# Swap by swap: an antibody Fv against a pilus assembly protein

Target, a pilus assembly protein from Hyphomicrobiales (possibly one domain of it): MRNATITAFARSTHGTSAVEFALLSPLYFLLMAGMAAYGLYLGTSHSLQQVAADAARAAIAGLSADERHEIALDYVAANAGTYPLIEAEHLTVGARDGEAGRFVVSLDYDARSLPIWNLFDGLPLPQVTIVRRAAIRIGGF

Starting antibody Fv, heavy-chain then light-chain, each numbered straight through from its first residue: VH: EVQLVESGGGLVQPGRSLKLSCLASGSTESIFSMKWIRQAPGKGLEWVASISRDGELIYYADTVKGRFTISRDNARNTLYLQMTSLRSEDTALYYCAARKRGPSGYLLEFWGPGTVVTVSS VL: EIVLTQSPTTMAASPGEKVTLNCLASSSVRTVTWYQQKSGASPKLWIYGTSNLASGVPNRFSGSGSGTSYSLAISSMEAEDVATYYCLHEGDYGTLTFGAGTKLELK

Predicted structure:
Amino acid sequence: MRNATITAFARSTHGTSAVEFALLSPLYFLLMAGMAAYGLYLGTSHSLQQVAADAARAAIAGLSADERHEIALDYVAANAGTYPLIEAEHLTVGARDGEAGRFVVSLDYDARSLPIWNLFDGLPLPQVTIVRRAAIRIGGF
Amino acid sequence: EVQLVESGGGLVQPGRSLKLSCLASGSTESIFSMKWIRQAPGKGLEWVASISRDGELIYYADTVKGRFTISRDNARNTLYLQMTSLRSEDTALYYCAARKRGPSGYLLEFWGPGTVVTVSS
Amino acid sequence: EIVLTQSPTTMAASPGEKVTLNCLASSSVRTVTWYQQKSGASPKLWIYGTSNLASGVPNRFSGSGSGTSYSLAISSMEAEDVATYYCLHEGDYGTLTFGAGTKLELK
Repeated sequence: MRNATITAFARSTHGTSAVEFALLSPLYFLLMAGMAAYGLYLGTSHSLQQVAADAARAAIAGLSADERHEIALDYVAANAGTYPLIEAEHLTVGARDGEAGRFVVSLDYDARSLPIWNLFDGLPLPQVTIVRRAAIRIGGF
Repeated sequence: EVQLVESGGGLVQPGRSLKLSCLASGSTESIFSMKWIRQAPGKGLEWVASISRDGELIYYADTVKGRFTISRDNARNTLYLQMTSLRSEDTALYYCAARKRGPSGYLLEFWGPGTVVTVSS
Repeated sequence: EIVLTQSPTTMAASPGEKVTLNCLASSSVRTVTWYQQKSGASPKLWIYGTSNLASGVPNRFSGSGSGTSYSLAISSMEAEDVATYYCLHEGDYGTLTFGAGTKLELK
């Protein structure tokens, strides 16, 4: 008697849960996919910022503007592919002395391969090119 | 270890154009910066233009801005200086210089023997 | 922009004599670079970053200075040191400025 009631109740609950899961599952998977896609976009952006900052930090060893430029470019060429979510071949580097004794590294990343662009039609999406800049002060102050 | 040879100098009339070349040979793979420096007869050194390895940093002296164009072809290891609207004040020995990083990060710099440009009527 | 004034314009020194060449900037600069040019030859990088000797430069040479005042010193003059010496400022915007040079002669 108890086993039959439990089986009948479990069968009824299981059937209702299966229909609710089937109706809601596309929504849950879409939300999870969206969260993962935006997470990859943000993670890529964070990694680009770290590449720019580390390249700027490495370039401080340079004693002239042309040497600092080359150190930064060499750092990115040698190391960018080791950062999470970065494909070095999609990366364009700018590095130069700026105003007020600063050295600036700018990274332009072609992010067309990220899944975020395929998720939603008509939503406001961020720029396909991710731009990150890092500035560091030149000198011993 | 790096040798630079300039060419394309000569005698030209004011207002005419001339293109200088600088061929780099030897261990050129680490050259990052190339420059043109000139020296008028009996005078000091004057910087003319600079270019980075990737061509993204290009700088000119105020005396040549708008008239001279620096470029480089890394596949041919050649630096160029296109000079237009030449003036008598541009008469000089034009040097090519290149910078390279040594294995320990030392700065190494190489110069060519120069090419003479004479602008005279 | 920055003007570098080198003094003296010409200097003569006897063998073994201490020599000091000066470079005065019109405003404060971070570092100064020095070149040596012998008569009939291309310039050579001599001192960079104010005090770092380039490859092949004898230890009798030294560089010093800060702010607006920089110098190149030779502890003991030798005949091979006869040359014109130029100071250079490499600007933050990629501009380069040479001084007029100091001609060092043997007395």

Every structure and binding effect here is computed, not measured; plausible as they are, they remain predictions.

## Trial 1: heavy-chain p.Phe32Arg with light-chain p.Tyr48Trp

Q: In CDR-H1, an aromatic side chain gives way to a long, positively charged one. In the light-chain framework, one aromatic replaces another. What happens to binding?

A: The pair is predicted to boost binding, and both swaps enter the parent sequence. Phe32 lies against the target's Asp66, Glu67 and Glu70. Arg32 instead contacts Glu70 and Asp74, forming a salt bridge with Asp74. Light-chain Tyr48 touches the target's Leu63, while Trp48 has no lasting contact. A positive charge probably suits this acidic stretch better than a neutral ring, but the swaps arrive together, so neither can claim the gain.

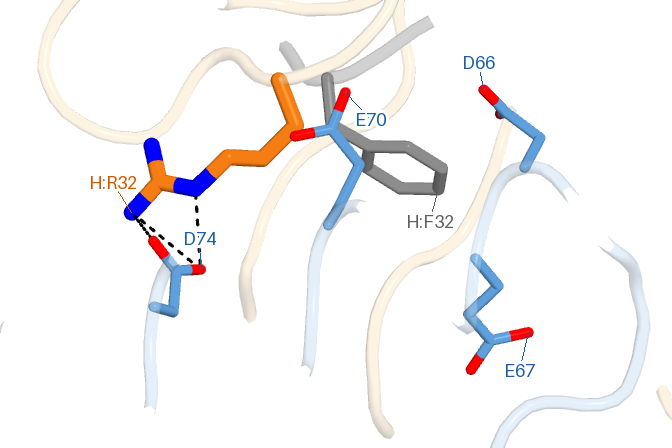
Close-up of heavy-chain p.Phe32Arg with the target's Asp66, Glu67, Glu70 and Asp74; the old side chain is gray, the new one orange and the target residues blue. Throughout, dashed lines are the polar contacts of just the one model drawn; the text follows the consensus of the predictions, so the two can differ.

## Trial 2: heavy-chain p.Ser104Gly and p.Leu107Ala with light-chain p.Tyr93Ser

Q: Two CDR-H3 side chains and one in CDR-L3 all become smaller. How does the trimmed version compare with the parent sequence?

A: This trio is predicted to diminish binding, so the parent sequence stays as it is. Heavy-chain Ser104 and Leu107 have no lasting target contact beforehand; afterwards Gly104 only grazes Glu67 and Ala107 still touches nothing. Light-chain Tyr93 loses a faint contact with the target's Ala65 and Gly98. Nearby, heavy-chain Arg32 trades its salt bridge with Asp74 for one with Glu70. These small, mixed changes do not clearly explain the drop.

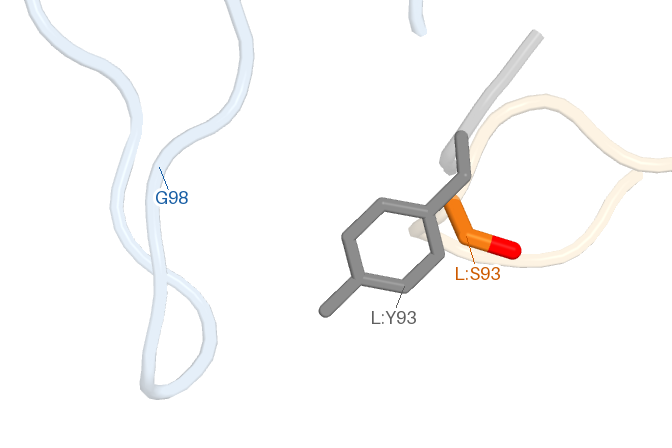
Close-up of light-chain p.Tyr93Ser with the target's Gly98.

## Trial 3: heavy-chain p.Arg99Asp with light-chain p.Glu90Leu

Q: In CDR-H3, a positive side chain becomes negative. In CDR-L3, a negative one becomes greasy. What do the two do together?

A: They are predicted to diminish binding severely, and neither is kept. In the parent sequence, heavy-chain Arg99 forms a salt bridge with the target's Asp66 and also rests against Glu67. Light-chain Glu90 hydrogen-bonds to Ser64, although its charge sits close to that of Asp66. The model cannot place the new complex reliably, so the new contacts are unknown. One likely factor is that Asp99 would bring a negative charge to an acidic part of the target.

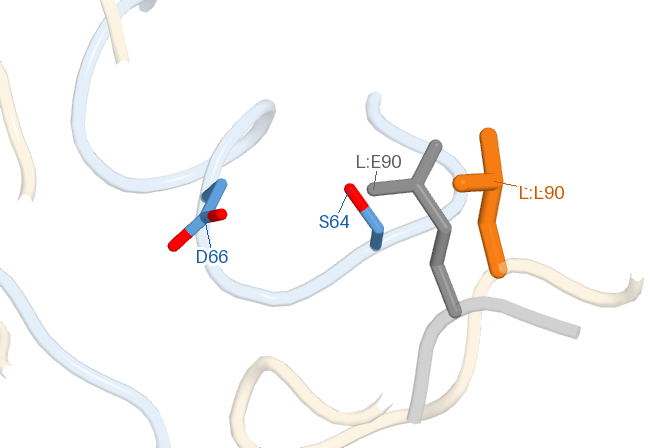
Close-up of light-chain p.Glu90Leu with the target's Ser64 and Asp66.

## Trial 4: heavy-chain p.Arg32Tyr and p.Ser33Lys with light-chain p.Gly94Val

Q: CDR-H1 loses a positive charge at one position and gains one at the next, while a CDR-L3 glycine becomes a branched valine. Does the rearrangement hold up?

A: The combination is predicted to diminish binding by a large margin, leaving the parent sequence unchanged. There, heavy-chain Arg32 bridges to the target's Asp74 and touches Glu70. Ser33 hydrogen-bonds to Asp66, and its backbone does the same with Glu70. Light-chain Gly94 merely brushes Ala65. No dependable placement comes out for the new version. Moving the charge may disturb a well-matched pair of neighbors, but the three swaps cannot be separated.

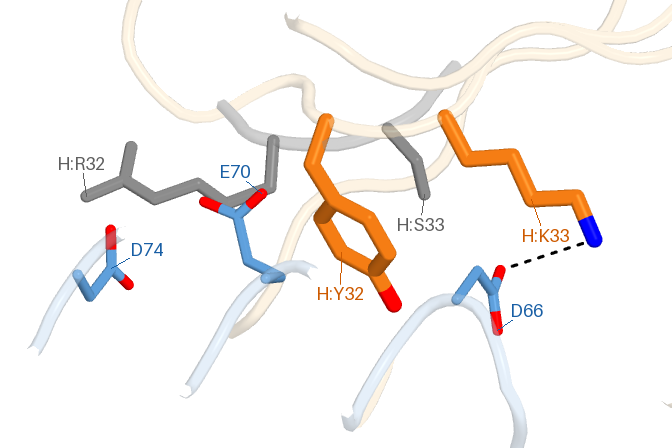
Close-up of heavy-chain p.Arg32Tyr and p.Ser33Lys with the target's Asp66, Glu70 and Asp74.

## Trial 5: heavy-chain p.Arg99Lys

Q: Here one CDR-H3 side chain changes and its positive charge stays. Is lysine as good as arginine?

A: No: the swap is predicted to diminish binding, and Arg99 stays. Lys99 keeps both the salt bridge and the close contact with the target's Asp66, but loses Arg99's contact with Glu67. Arg32, elsewhere on the heavy-chain, also stops resting against Asp74. Charge alone therefore seems insufficient at position 99; arginine's larger charged group probably covers more of the acidic surface.

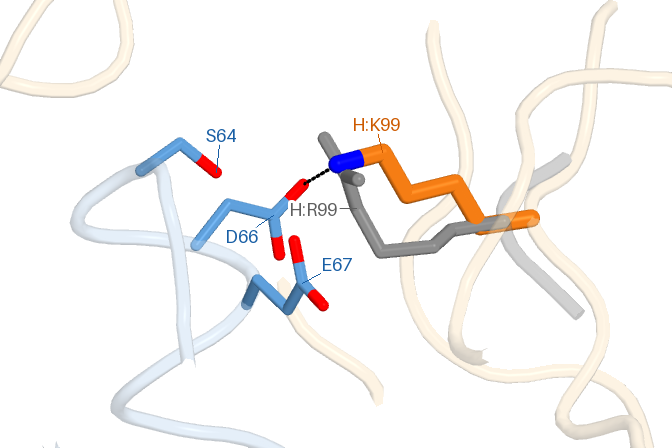
Close-up of heavy-chain p.Arg99Lys with the target's Ser64, Asp66 and Glu67.

## Trial 6: heavy-chain p.Ser52Gly, p.Leu57Ile and p.Tyr106Glu

Q: CDR-H2 loses a small polar side chain and exchanges one greasy residue for another, while a CDR-H3 tyrosine becomes a negatively charged glutamate. What is the combined effect?

A: Binding is predicted to diminish steeply, and the parent sequence stands. Its Tyr106 lies against the target's Glu67, Glu70, Ile71 and Asp74, with a hydrogen bond to Asp74; Glu106 keeps no lasting contact. Ile57 still touches His69 and Arg96, as Leu57 does, and adds Asp66. Position 52 makes only faint contact either way. Repulsion between Glu106 and the target's acids is a plausible contributor, though the trial does not isolate it.

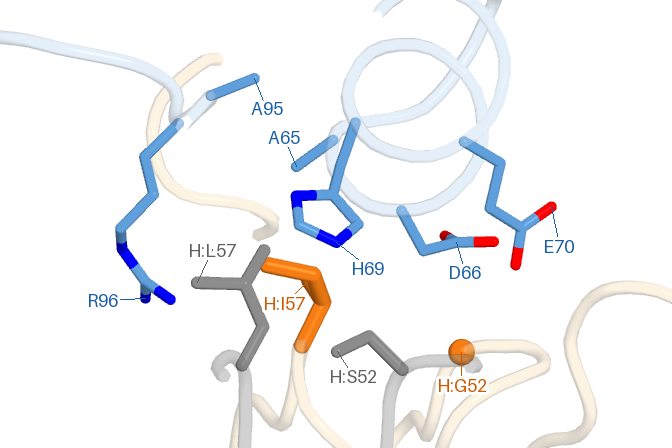
Close-up of heavy-chain p.Leu57Ile and p.Ser52Gly with the target's Ala65, Asp66, His69, Glu70, Ala95 and Arg96.

## Trial 7: heavy-chain p.Tyr106Phe

Q: This CDR-H3 swap keeps the aromatic ring and removes only its hydroxyl group. How much does that group matter?

A: It appears to matter, since the swap is predicted to diminish binding; Tyr106 is retained. Phe106 still rests against the target's Glu67, Glu70 and Ile71, but the contact and hydrogen bond with Asp74 are gone. Heavy-chain Arg32 also loses its close contact with Asp74, and the backbone of Ser33 loses its hydrogen bond to Glu70. The likeliest reason is the missing polar group beside Asp74.

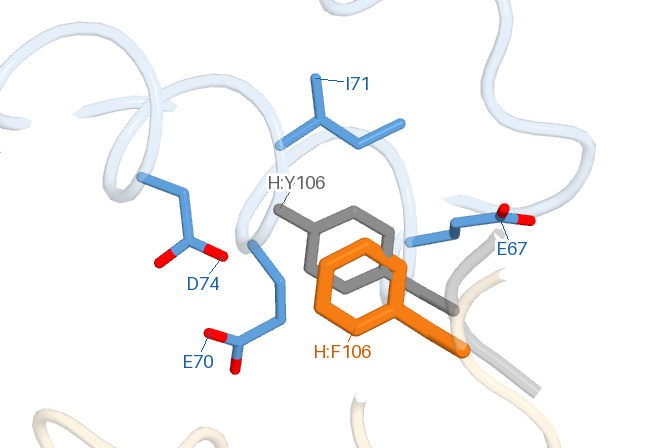
Close-up of heavy-chain p.Tyr106Phe with the target's Glu67, Glu70, Ile71 and Asp74.

## Trial 8: heavy-chain p.Asp54Thr

Q: In CDR-H2, a negatively charged side chain becomes a neutral one that can still hydrogen-bond. Is that enough?

A: The swap is predicted to diminish binding greatly, so Asp54 remains. Asp54 hydrogen-bonds to the target's His69 and rests against Leu73, whereas Thr54 only skims His69 and Glu70. Heavy-chain Arg53 gains a salt bridge with Glu70, but Lys35 loses its own with Asp66. An acidic side chain probably suits His69 better than a neutral one.

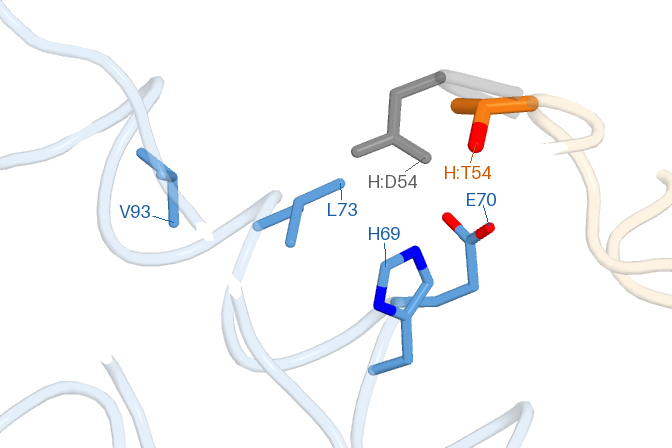
Close-up of heavy-chain p.Asp54Thr with the target's His69, Glu70, Leu73 and Val93.

## Trial 9: heavy-chain p.Arg99Tyr and p.Arg101Lys with light-chain p.Gly49Ala

Q: In CDR-H3, one arginine becomes an aromatic tyrosine and another becomes lysine. In CDR-L2, glycine gains a methyl group. Where does this leave the antibody?

A: Together the swaps are predicted to diminish binding, and none is carried forward. Tyr99 still touches the target's Asp66 and Glu67 and gains a hydrogen bond to Ser64, but the salt bridge with Asp66 disappears. Lys101 forms a salt bridge with Asp74, where Arg101 only rests against it. Light-chain position 49 grazes Leu63 before and after. Losing the charge pairing at position 99 may outweigh the gains, though the trial cannot prove it.

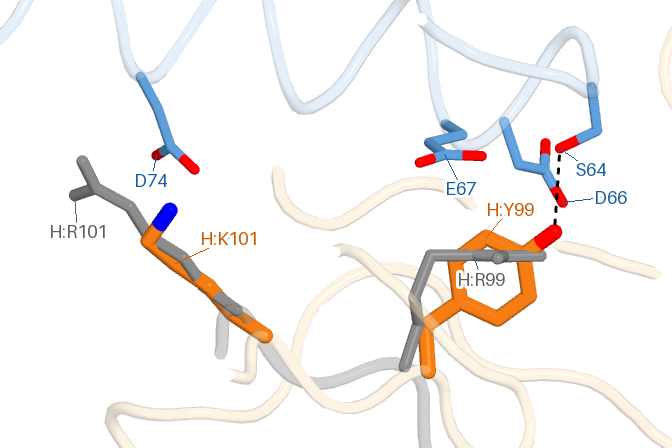
Close-up of heavy-chain p.Arg99Tyr and p.Arg101Lys with the target's Ser64, Asp66, Glu67 and Asp74.

## Trial 10: heavy-chain p.Arg53Lys and p.Tyr106Phe with light-chain p.Thr31Glu

Q: CDR-H2 exchanges one positive residue for another, CDR-H3 loses a hydroxyl group, and CDR-L1 gains a negative charge. What does the set do?

A: It is predicted to diminish binding drastically, and the parent sequence is unchanged. In it, the backbone of heavy-chain Arg53 hydrogen-bonds to the target's Glu70, Tyr106 has its hydrogen bond to Asp74, and light-chain Thr31 just reaches Leu63. The altered complex has no reliable placement. Loss of Tyr106's hydroxyl group may contribute, but the size of the fall has no clear explanation in the contacts.

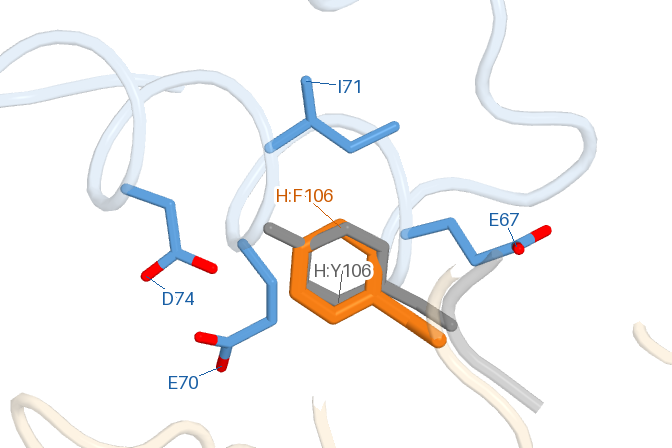
Close-up of heavy-chain p.Tyr106Phe with the target's Glu67, Glu70, Ile71 and Asp74.

## Trial 11: heavy-chain p.Arg53Ser

Q: In CDR-H2, a long, positively charged side chain becomes a short, neutral, polar one. Does giving up the charge cost anything?

A: Apparently not: the swap is predicted to boost binding, and Ser53 joins the parent sequence. Arg53 reaches the target's Glu70 only through a backbone hydrogen bond. Ser53 keeps that bond and adds another from its side chain. A compact polar group seems to fit beside Glu70 better than a long arginine whose charge goes unpaired there.

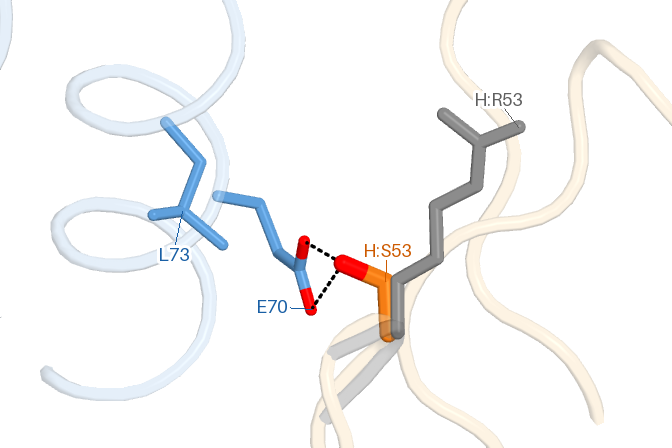
Close-up of heavy-chain p.Arg53Ser with the target's Glu70 and Leu73.

## Trial 12: light-chain p.Gly49Val and p.Gly91Ile

Q: Two glycines, one in CDR-L2 and one in CDR-L3, become branched, greasy residues. Can the light-chain accommodate them?

A: The pair is predicted to diminish binding heavily, and both glycines stay. Gly49 lightly touches the target's Leu63, and Gly91 makes similarly faint contact with Ser64 and Ala65. The model gives no trustworthy placement for the new side chains. Added bulk may crowd these close approaches, but which position suffers more is unknown.

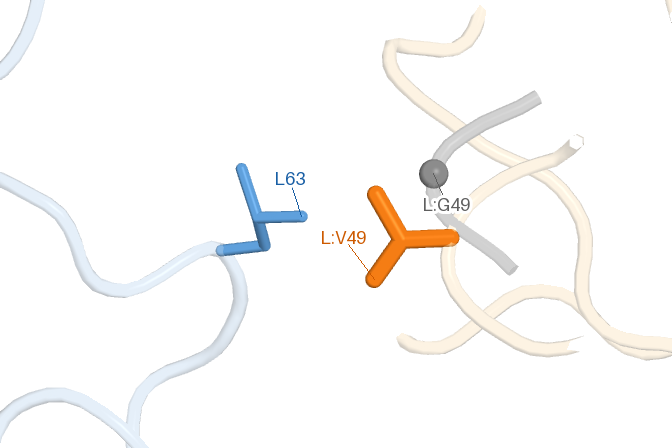
Close-up of light-chain p.Gly49Val with the target's Leu63.

## Trial 13: heavy-chain p.Arg32Tyr, p.Ser53Val and p.Tyr106Trp

Q: CDR-H1 trades a positive charge for an aromatic ring, CDR-H2 trades a polar residue for a greasy one, and CDR-H3 takes a larger aromatic. What is the outcome?

A: This set is predicted to diminish binding very strongly, so the parent sequence holds. Its Arg32 has a salt bridge with the target's Asp74, Ser53 hydrogen-bonds to Glu70 through both side chain and backbone, and Tyr106 hydrogen-bonds to Asp74. The new complex cannot be placed with confidence. Reduced polarity and charge facing acidic residues may explain part of the fall, but the swaps' shares stay unresolved.

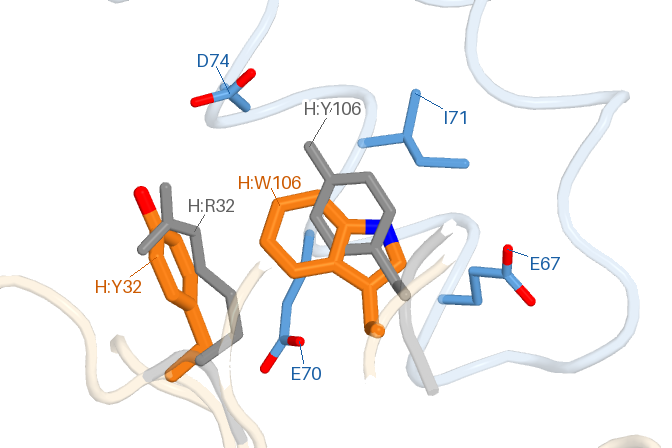
Close-up of heavy-chain p.Tyr106Trp and p.Arg32Tyr with the target's Glu67, Glu70, Ile71 and Asp74.

## Trial 14: heavy-chain p.Tyr106Phe

Q: The CDR-H3 hydroxyl group is removed again, now with Ser53 in the parent sequence. Does the new background change the answer?

A: It does not; the swap is again predicted to diminish binding, and Tyr106 stays. Phe106 touches the target's Glu70, Ile71 and Asp74, yet lacks the hydrogen bond to Asp74 and the contact with Glu67. Arg32 also draws away from Asp74. Because the ring remains in place, the lost polar group is again the likely reason.

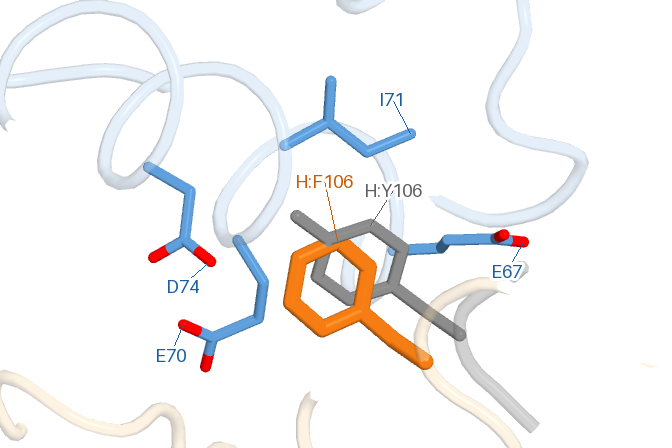
Close-up of heavy-chain p.Tyr106Phe, in the background carrying Ser53, with the target's Glu67, Glu70, Ile71 and Asp74.

## Trial 15: heavy-chain p.Tyr59Trp with light-chain p.Asp92Asn and p.Tyr93Asp

Q: CDR-H2 takes a larger aromatic. In CDR-L3, one position loses a negative charge and the next gains one. What is the net effect?

A: The trio is predicted to boost binding, and all three swaps are carried forward. Heavy-chain Tyr59 has no lasting contact, while Trp59 lies against the target's Ala65 and Asp66. Light-chain Asp92 has a salt bridge with Arg68 but sits near the like-charged Asp97. Asn92 replaces that bridge with hydrogen bonds to Arg68 and a backbone pairing with Ala65. Position 93 only grazes the target throughout. Trp59's wider surface and relief from Asp97 may both help, but credit remains shared.

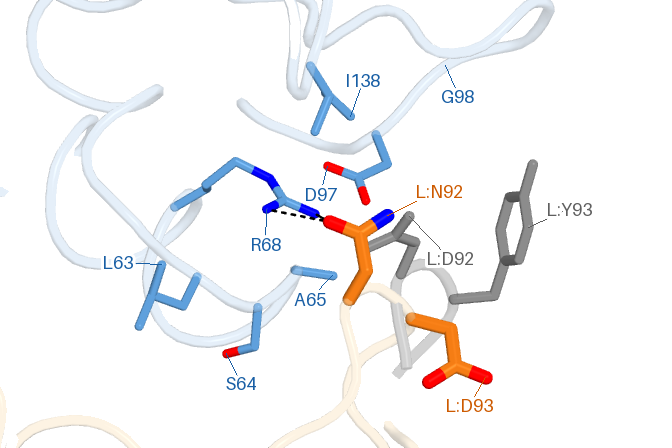
Close-up of light-chain p.Asp92Asn and p.Tyr93Asp with the target's Leu63, Ser64, Ala65, Arg68, Asp97, Gly98 and Ile138.

## Trial 16: heavy-chain p.Asp54Ser with p.Leu57Val

Q: Both swaps shorten CDR-H2 side chains: an acid becomes a small alcohol, and leucine becomes valine. Does the loop keep its grip?

A: The pair is predicted to diminish binding profoundly, and the parent sequence remains. Asp54 loses its hydrogen bond to the target's His69, leaving Ser54 with only faint contact there and at Leu73. Val57 still touches His69 but no longer Arg96. Ser52 gains a hydrogen bond to His69, which evidently does not compensate in the prediction. Shorter side chains probably reach less of the target, though the two losses cannot be weighed separately.

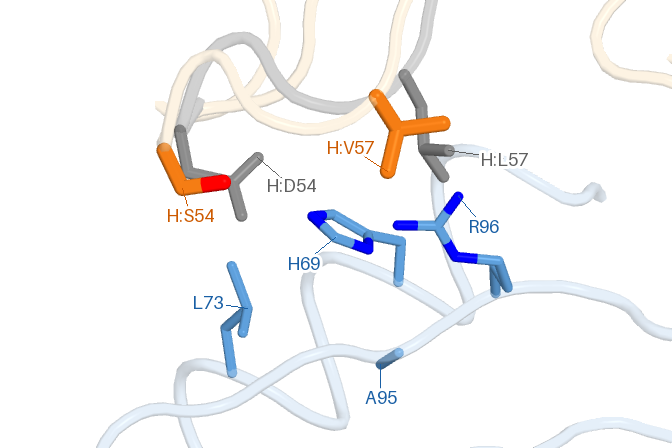
Close-up of heavy-chain p.Leu57Val and p.Asp54Ser with the target's His69, Leu73, Ala95 and Arg96.

## The resulting antibody

The overall best is the parent sequence left standing after Trial 16. It carries heavy-chain p.Phe32Arg, p.Arg53Ser and p.Tyr59Trp, and light-chain p.Tyr48Trp, p.Asp92Asn and p.Tyr93Asp. Its predicted binding is far better than that of the starting antibody.

Best sequence: VH: EVQLVESGGGLVQPGRSLKLSCLASGSTESIRSMKWIRQAPGKGLEWVASISSDGELIWYADTVKGRFTISRDNARNTLYLQMTSLRSEDTALYYCAARKRGPSGYLLEFWGPGTVVTVSS VL: EIVLTQSPTTMAASPGEKVTLNCLASSSVRTVTWYQQKSGASPKLWIWGTSNLASGVPNRFSGSGSGTSYSLAISSMEAEDVATYYCLHEGNDGTLTFGAGTKLELK

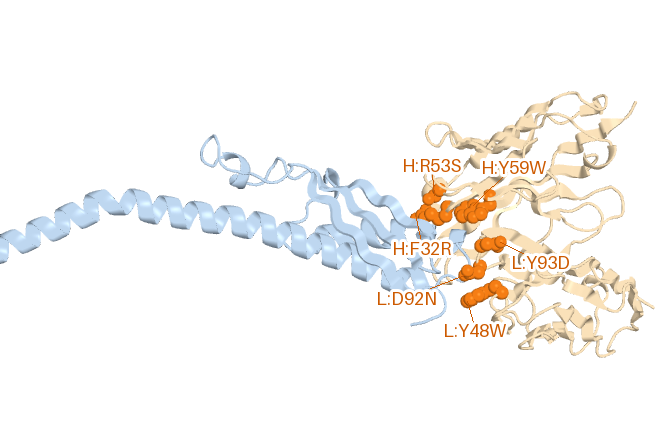
The whole final complex, with the target pale blue, the binder pale orange and the side chains that differ from the start shown as orange spheres.

## What this target wants from a binder

The predictions favor a heavy-chain that answers the target's acidic stretch, Asp66, Glu67, Glu70 and Asp74, with well-placed positive and polar groups. Position 99 wants arginine: lysine alone is worse, and tyrosine and aspartate fare poorly in combinations. Arginine also looks favorable at position 32, although only combined swaps test it. Position 106 wants tyrosine, with both its ring and its hydroxyl group, as phenylalanine alone is worse in two backgrounds. At position 53, small, polar serine is favored over arginine.

Around His69, position 54 wants aspartate. Threonine alone is much worse, and serine fails alongside another swap. Leucine at position 57 is worth keeping, though its replacements are never tested alone. Tryptophan at position 59 and light-chain asparagine at position 92 look promising, but they arrive together with a third swap.

What to avoid is negative charge at heavy-chain positions 99 and 106, and bulky replacements for light-chain glycines 49, 91 and 94. Those cautions rest on combined swaps, so they are weaker than the lessons from single ones.